Client: The target is a DUF7455 domain-containing protein from Actinomycetes: MTDQVVLEQAPLNSVDRCDRCGAQAYVRATLLSGLHLFFCSHHAKAYAEGLRAQSIHIHDETHRLASE

The starting antibody Fv is: VH: EVKLVESGGGLVKPGGSLKLSCTASGITPDLSLMSWVRQIPEKRLEWVASIIGTALIDYPDSVKGRFTISRDNVRNILYLQMSSLRSEDTALYYCARGSGMDYWGQGTLVTVSS VL: DIVMTQAAFSNPVTLGTSASISCRSTKSLVDDQGNTYLYWYLQKPGQSPQLLIYQLTNRYSGVPDRFSSSGSGTDFTLRISRVEAEDVGVYYCAQGYDINITFGGGTKLEIK

Predicted complex (target, then binder):
């Protein structure tokens, strides 16, 4: 695996913080430049259109949130 | 020690333009949230622009189309280009950094008056 | 926009006693992760705002434990136990739920 592919699959944990609000991140966006942005579930939804337009990859672990 | 210093404020006539700068020191440039917040002394704080990374940019309706936020991550500088200025834009303009706005500069005064 | 409402003044307090500052939002600030996007700032006379509390209950680094914050999804309270002279200033609540950040009008803490 290339370093890019391994990083894009890397799991998120409690040290990964939302770049908008500082809450625990459940989404990582990889931009065309190769840089990453991190979002909580709420702000990932709020920024969804912009992230989809500017990202080459979205790593989404929001399934880990309880379904209620 | 993180320090934010705003500059570029001044007196301008209605319809005019100004470009504000905020220089950050004591921190490595990154993609974190940067914001512009304005205040008329002893009045409400008003958010007027935010940027995450270089491209996730937002404005309230009160300034949308007139203000443009941008950042230079190499020089660690945040900008606010203001155009079509109105008297209600008169305020002290702060830059703020971080997801909770945990760092604030001291502000730069913009006065829009005939 | 979510409107944040505060009274302009708190009840005056005696040094060393407790004060409470209320804030109300027009919309719930709680998301599906259980985060509450409520923030408290203090602006001391002649200074820029400083962060006290983020996400409802978390004290920012260096903020004394005599500051605490609680609330529901729309009604919030900042409590200051053992008020000191250095606590004088204007306290602002803010919501970070929406992309459009909004602040309350500020509550001035007064000492008797």
């Amino acid at each position: 695996m290339t370093d890019q592919v391994v990083l894009e699959q890397a799991p998120l944990n409690s040290v990964d913080r939302c770049d908008r609000c500082g809450a625990q991140a459940y989404v990582r966006a990889t931009l065309l430049s190769g840089l990453h942005l991190f979002f909580c579930s709420h702000h990932a939804k709020a920024y969804a259109e912009g992230l989809r337009a500017q990202s080459i990859h979205i790593h989404d672990e929001t399934h880990r949130l309880a379904s209620e | 020690e993180v320090k934010l210093v705003e500059s570029g404020g001044g007196l301008v006539k209605p319809g005019g333009s100004l470009k504000l700068s905020c220089t950050a020191s004591g921190i490595t440039p990154d993609l974190s949230l940067m914001s512009w917040v304005r205040q008329i002394p002893e009045k409400r704080l008003e958010w007027v622009a935010s940027i995450i990374g270089t491209a996730l940019i937002d404005y309230p309706d009160s300034v949308k189309g007139r203000f443009t936020i941008s950042r230079d991550n190499v020089r660690n500088i945040l900008y606010l280009q203001m155009s079509s200025l109105r008297s209600e834009d008169t305020a002290l303009y702060y830059c703020a950094r971080g997801s909770g706005m945990d760092y604030w500069g001291q502000g730069t005064l913009v006065t829009v008056s005939s | 926009d979510i409107v944040m409402t505060q009274a302009a003044f708190s009840n005056p307090v005696t040094l060393g006693t407790s004060a409470s500052i209320s804030c109300r939002s027009t919309k719930s600030l709680v998301d599906d992760q259980g985060n509450t996007y409520l923030y408290w700032y203090l602006q001391k006379p002649g200074q820029s705002p400083q962060l006290l509390i983020y996400q409802l209950t978390n004290r920012y680094s260096g903020v004394p434990d005599r500051f605490s914050s609680s609330g529901s999804g729309t009604d919030f309270t900042l409590r200051i136990s053992r008020v000191e002279a250095e606590d004088v200033g204007v306290y602002y609540c803010a919501q970070g739920y929406d992309i459009n950040i909004t602040f309350g009008g500020g509550t001035k803490l007064e000492i008797k």

Consultant: All structures and outcomes here are model predictions rather than experimental results.

Client: Numbering each chain sequentially, VH Asp58 only grazes the target's Tyr47. Is binding enhanced by lysine in its place?

Consultant: No, predicted binding is diminished. The lysine lies against Tyr47 and the binder gains contacts with the target's Asp19 and Arg20, so the contacts do not explain the loss.

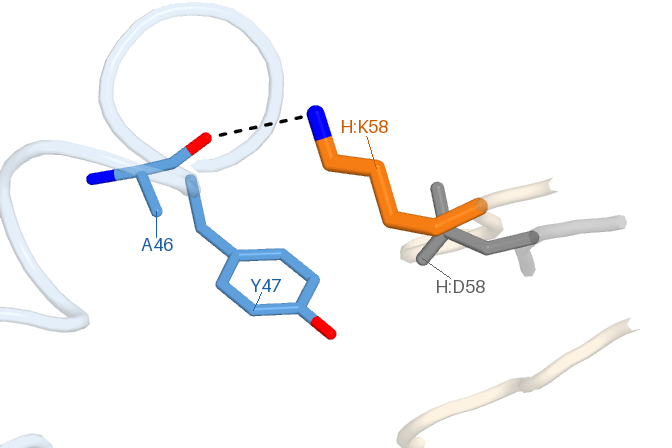
Lysine in place of VH Asp58 near target Ala46 and Tyr47, with the old side chain gray, the new orange and the target blue. Only one of the repeated predictions is pictured each time, with dashes for its possible hydrogen bonds; a bond that most other predictions lack is treated as absent in the text.

Client: VH Ile52 rests on the target's Arg20, Leu37 and Tyr47. VL Asp31 touches His42, VL Gln33 meets Tyr26, Ser41 and Leu65, and VL Gln55 brushes Cys21 and Ala23. How would tyrosine, serine, leucine and tryptophan, respectively, change the interaction?

Consultant: They are predicted to weaken it greatly. No reliable bound arrangement emerges, so no single substitution can be blamed.

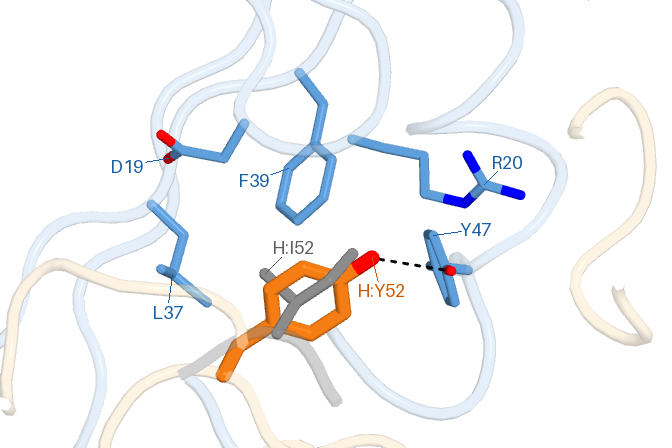
Tyrosine in place of VH Ile52, with target Arg20, Leu37 and Tyr47.

Client: Take methionine in place of VH Asp58, valine for VL Asn35, and serines for VL Tyr39 and Ile99. The first three skim the target's Tyr47, Ala23 and Cys21, respectively; the isoleucine covers Ala46 and Tyr47. Does this render the binder less effective?

Consultant: Yes, less effective in the model. Methionine reaches Tyr47, but VL 35 and 39 have no lasting contact and VL Ser99 misses Ala46. The smaller side chains may leave too little surface in contact.

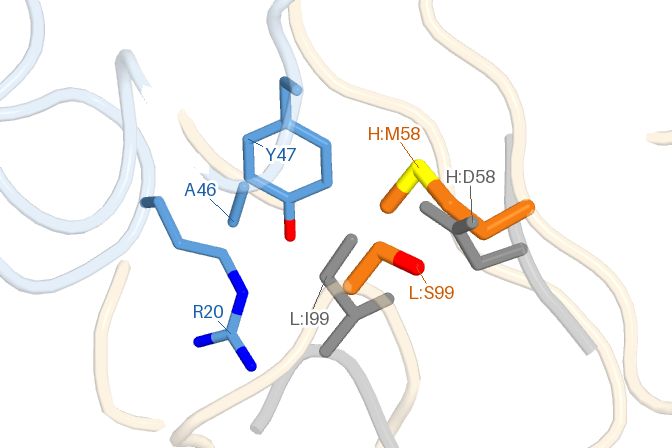
Serine in place of VL Ile99 and methionine in place of VH Asp58, with target Arg20, Ala46 and Tyr47.

Client: VH Ser99 sits against the target's Cys21. Hypothetically, would proline there make binding worse or better?

Consultant: Better, by prediction, giving the best design so far. Proline touches both Cys21 and Gly22, and VH Ser32 gains Asp19, although VH Leu33 leaves Arg20 and VH Leu56 leaves Leu37. The compact ring probably fits this target loop while stiffening CDR-H3.

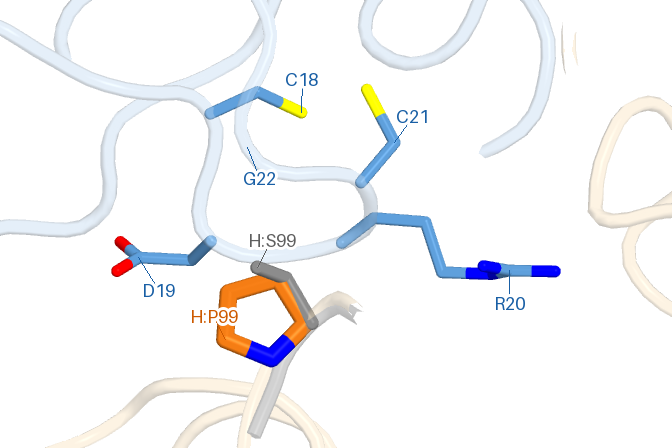
Proline in place of VH Ser99 beside the target loop from Cys18 to Gly22.

Client: With proline kept, VH Leu31 lies on the target's Leu35 and Leu37, VL Asp32 hydrogen-bonds to Ser41, VL Tyr97 holds His42 and His43, and VL Ile101 touches Arg20. What verdict would you give tryptophan, histidine, histidine and glutamate, respectively?

Consultant: Very unfavourable; predicted binding falls sharply. Glutamate forms a salt bridge with Arg20, but tryptophan misses Leu37, VL His32 merely brushes Lys45, and VL His97 lacks the backbone bond to His43. Those losses may outweigh the new charge pair.

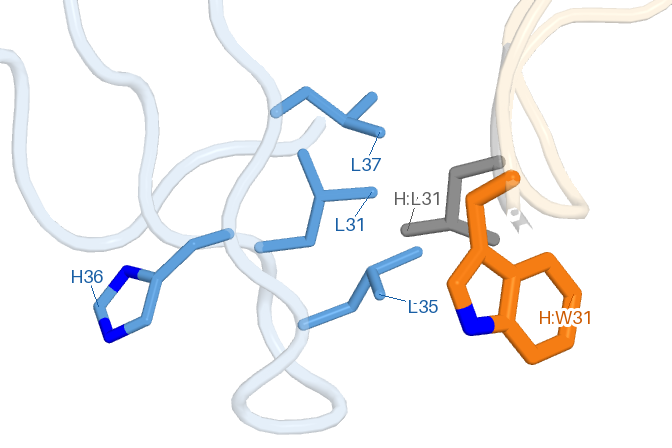
Tryptophan in place of VH Leu31, with target Leu35, His36 and Leu37.

Client: Classify the effect of lysine in place of VH Ser32, tryptophan for VH Ile52, glutamate for VH Asp58 and glycine for VL Ile99. The serine touches the target's Asp19, VH Ile52 meets Arg20, Phe39 and Tyr47, the aspartate grazes Tyr47, and VL Ile99 covers Ala46 and Tyr47.

Consultant: Predicted binding is greatly decreased. Lysine pairs with Asp19 and takes over Leu35 and Leu37 from VH Leu31. Tryptophan bonds to Asp19's backbone but misses Phe39, glutamate meets Tyr47, and glycine hardly touches anything. VH Leu33 also loses its backbone bond to Asp19. The larger residues plausibly disturb an existing fit.

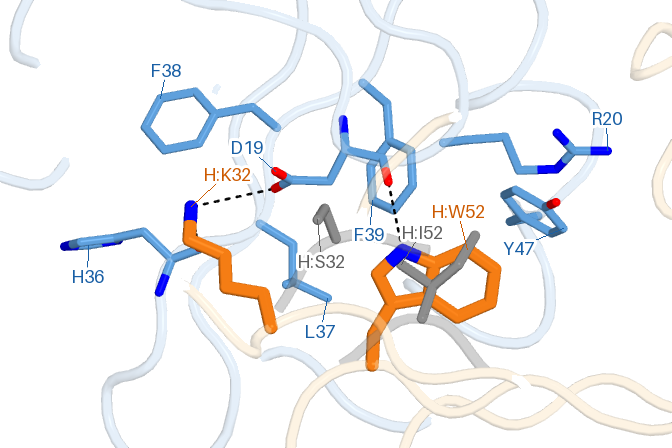
Tryptophan and lysine in place of VH Ile52 and Ser32, with target Asp19, Arg20, Leu37 and Phe39.

Client: VH Leu56 nestles against the target's Phe39, Tyr47 and Gly50. Is binding enhanced by asparagine in its place?

Consultant: No, it is predicted to be greatly diminished. Asparagine keeps Tyr47 and hydrogen-bonds to Gln54, but leaves Phe39 and Gly50, while VH Ser32 and Leu33 release Asp19. A polar amide is probably a poor cover for this hydrophobic patch.

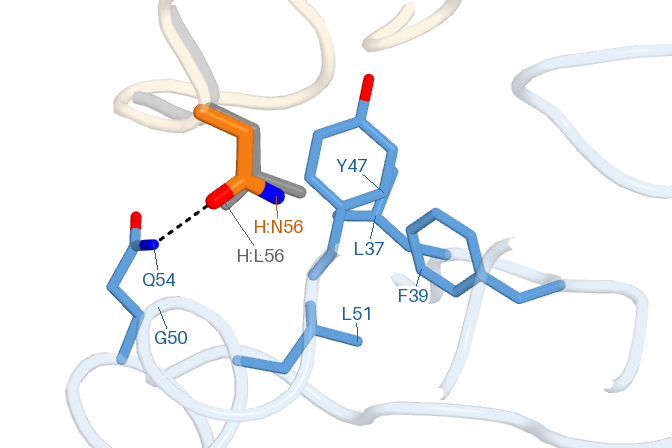
Asparagine in place of VH Leu56, with target Phe39, Tyr47, Gly50 and Gln54.

Client: In VL, Gln33 meets the target's Tyr26, Ser41 and Leu65; Tyr37 touches Cys21, His42 and His43; Asp98 bonds through its backbone to Arg20; and Ile99 covers Ala46 and Tyr47. How would glutamate, histidine, glycine and threonine, respectively, change the interaction?

Consultant: They are predicted to strengthen it, and this becomes the best design so far. Glutamate trades Tyr26 for Cys40 and bonds to the backbones of both Ser41 and His42. Histidine retains Cys21 and His42, and threonine retains Ala46 and Tyr47. VL Gly98 adds a backbone bond to His43, and VL Asn100 one to Arg20. Glycine's flexibility may help CDR-L3 settle, though this step cannot apportion credit.

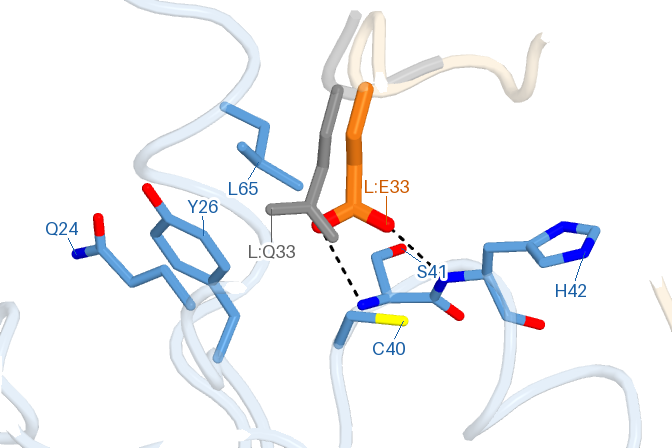
Glutamate in place of VL Gln33, with target Tyr26, Cys40, Ser41, His42 and Leu65.

Client: Building on that, take histidine in place of VH Leu31, lysine for VH Ala55, phenylalanine for VH Pro99 and glutamine for VL Tyr97. The originals touch the target's Leu35 and Leu37; Gln54; Asp19, Cys21 and Gly22; and His42 and His43, respectively. Is the binder less effective?

Consultant: Yes, less effective by prediction. Lysine keeps Gln54, but histidine loses Leu37, and glutamine preserves the backbone bonds without lying against His42. Phenylalanine, VH Ser32 and VH Leu33 all lose Asp19, suggesting a looser hold on that loop.

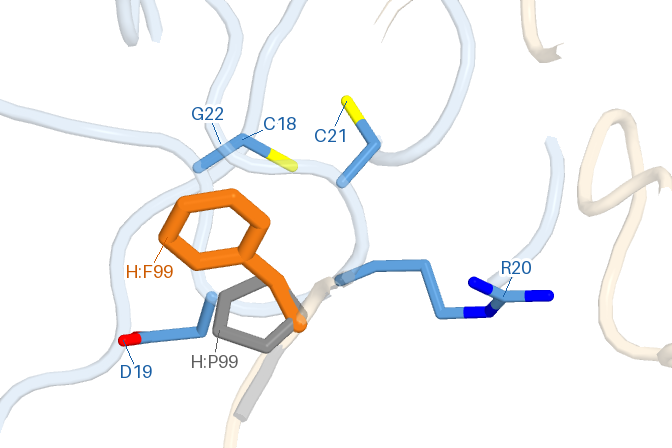
Phenylalanine in place of VH Pro99, with target Asp19, Cys21 and Gly22.

Client: VH Ser32 touches the target's Asp19, VH Asp58 skims Tyr47, VL Asp31 meets His42, and VL Tyr97 holds His42 and His43. Would alanine, leucine, serine and leucine, respectively, make binding worse or better?

Consultant: Much worse, the model says. VH Leu58 meets Tyr47 and both VL replacements touch His42, but VL Leu97 loses the His43 bond. VH Ala32, Leu33 and Ile52 all lose Asp19, which may again contribute.

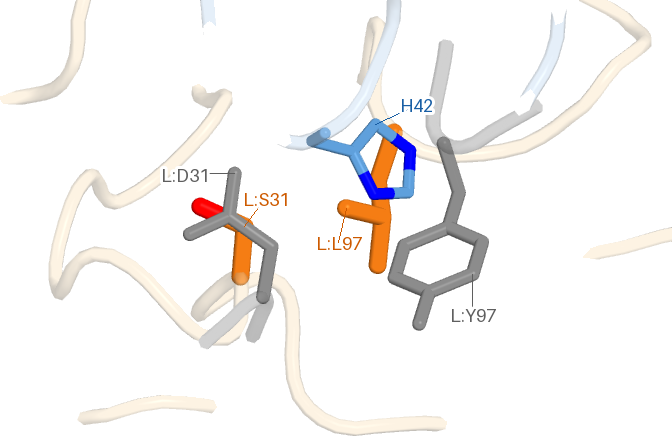
Leucine and serine in place of VL Tyr97 and Asp31, with target His42.

Client: VL Tyr60 has no lasting contact with the target. What verdict would you give phenylalanine there?

Consultant: Neutral; predicted binding is about flat, and tyrosine stays. Phenylalanine also remains clear of the target, so the hydroxyl seems dispensable.

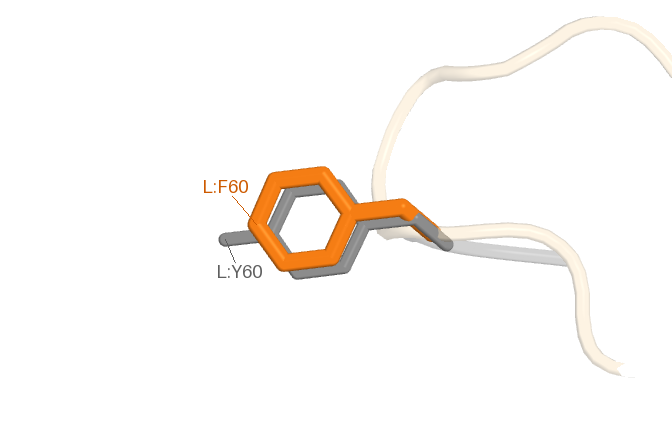
Phenylalanine in place of VL Tyr60, with no target residue close enough to draw.

Client: VL Glu33 touches the target's Cys40, Ser41 and Leu65 and bonds to the backbones of Ser41 and His42. Classify the effect of restoring glutamine.

Consultant: Essentially unchanged in the prediction, so glutamate stays. Glutamine keeps Ser41 and Leu65 but loses Cys40 and the His42 bond. The charge appears unnecessary, and the earlier gain probably owes more to the substitutions at VL 37, 98 or 99.

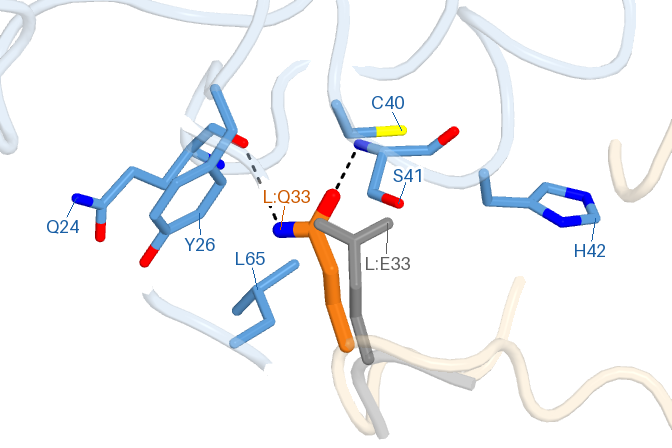
Glutamine in place of VL Glu33, with target Cys40, Ser41, His42 and Leu65.

Client: In VH, Ser32 touches the target's Asp19, Leu33 bonds to it backbone to backbone, Ala55 meets Gln54, and Asp58 brushes Tyr47. Is binding enhanced by isoleucine, glutamate, valine and asparagine, respectively?

Consultant: No, predicted binding is diminished. Valine and asparagine preserve the old contacts, and glutamate forms a salt bridge with Arg20. However, VH 32, 33 and 52 all lose Asp19, and the bridge seemingly cannot compensate.

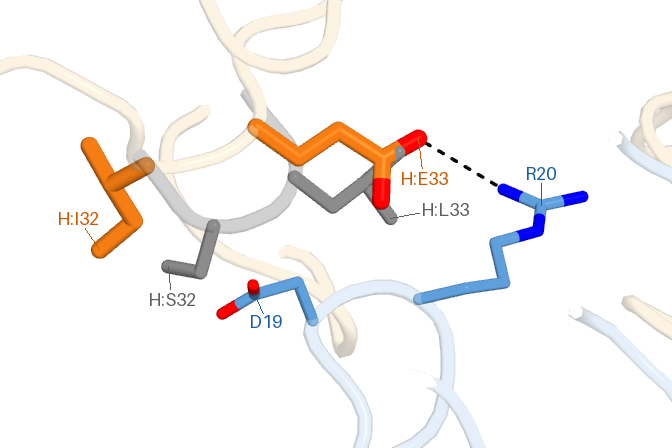
Glutamate and isoleucine in place of VH Leu33 and Ser32, with target Asp19 and Arg20.

Client: How would valine alone in place of VH Ala55, against the target's Gln54, change the interaction?

Consultant: It likely wouldn't change predicted binding, and alanine stays. Valine adds the target's Leu31, while VL Tyr39 loses a bond to Cys21's backbone. There seems to be spare room here, and valine probably did not cause the previous step's decline.

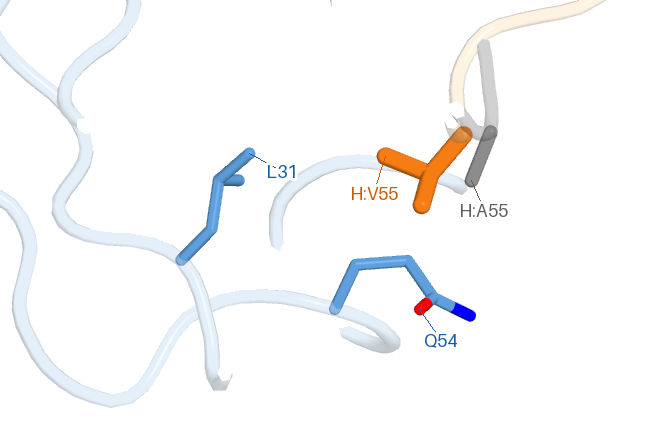
Valine in place of VH Ala55, with target Leu31 and Gln54.

Client: Take tyrosine in place of VH Leu31, threonine for VH Ser32, phenylalanine for VH Leu56 and isoleucine for VL Tyr97. The originals touch the target's Leu35 and Leu37; Asp19; Phe39, Tyr47, Gly50 and Leu51; and His42 and His43, respectively. Is the binder less effective?

Consultant: Yes, less effective in the model. Tyrosine misses Leu37, threonine only skims Asp19, and isoleucine keeps just the backbone bonds. Phenylalanine gains Leu37 and Gln54 but leaves Phe39, so shape may matter alongside hydrophobicity, though its effect is not isolated.

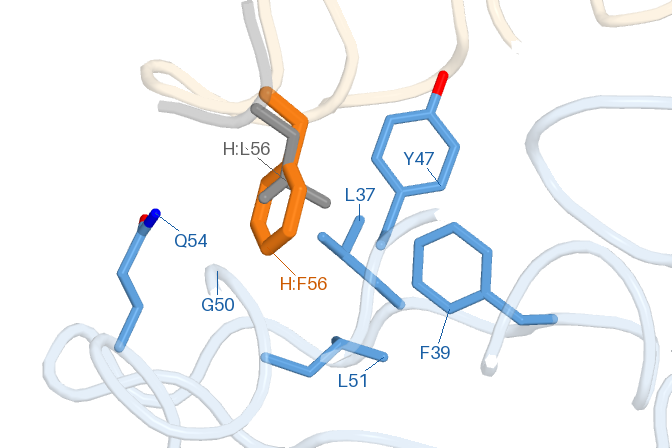
Phenylalanine in place of VH Leu56, with target Leu37, Phe39, Tyr47 and Leu51.

Client: Which design is best overall?

Consultant: The one carrying VH Pro99 and VL Glu33, His37, Gly98 and Thr99. It has a confidently modelled interface and is predicted to bind far better than the start: VH: EVKLVESGGGLVKPGGSLKLSCTASGITPDLSLMSWVRQIPEKRLEWVASIIGTALIDYPDSVKGRFTISRDNVRNILYLQMSSLRSEDTALYYCARGPGMDYWGQGTLVTVSS VL: DIVMTQAAFSNPVTLGTSASISCRSTKSLVDDEGNTHLYWYLQKPGQSPQLLIYQLTNRYSGVPDRFSSSGSGTDFTLRISRVEAEDVGVYYCAQGYGTNITFGGGTKLEIK

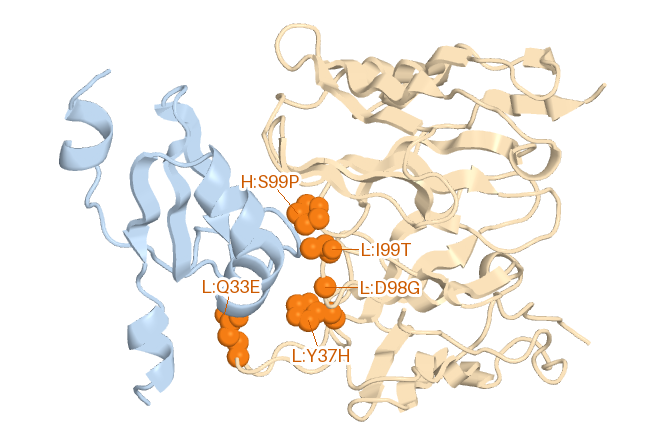
The final complex, with the target pale blue, the binder pale orange and side chains that differ from the start as orange spheres.

Client: What does this target want from a binder?

Consultant: The predictions favor compact proline at VH 99 against the target's Asp19 to Gly22 loop, and leucine at VH 56 on the hydrophobic patch around Phe39 and Tyr47. With evidence only from combined substitutions, they also favor aliphatic VH Leu31 and Ile52, small VH Ser32 and the VH Leu33 backbone beside Asp19, and aromatic VL Tyr97 on His42. VL His37, Gly98 and Thr99 are favored as a group, with the CDR-L3 backbone bonding to Arg20, His42 and His43. VL 33 accepts glutamate or glutamine, and VH 55 alanine or valine.

They argue against asparagine at VH 56, lysine at VH 58 and, less certainly, aromatic rings at VH 31 or 52. Avoid trading the fit around Asp19 for a salt bridge: no design that makes that exchange is predicted to improve.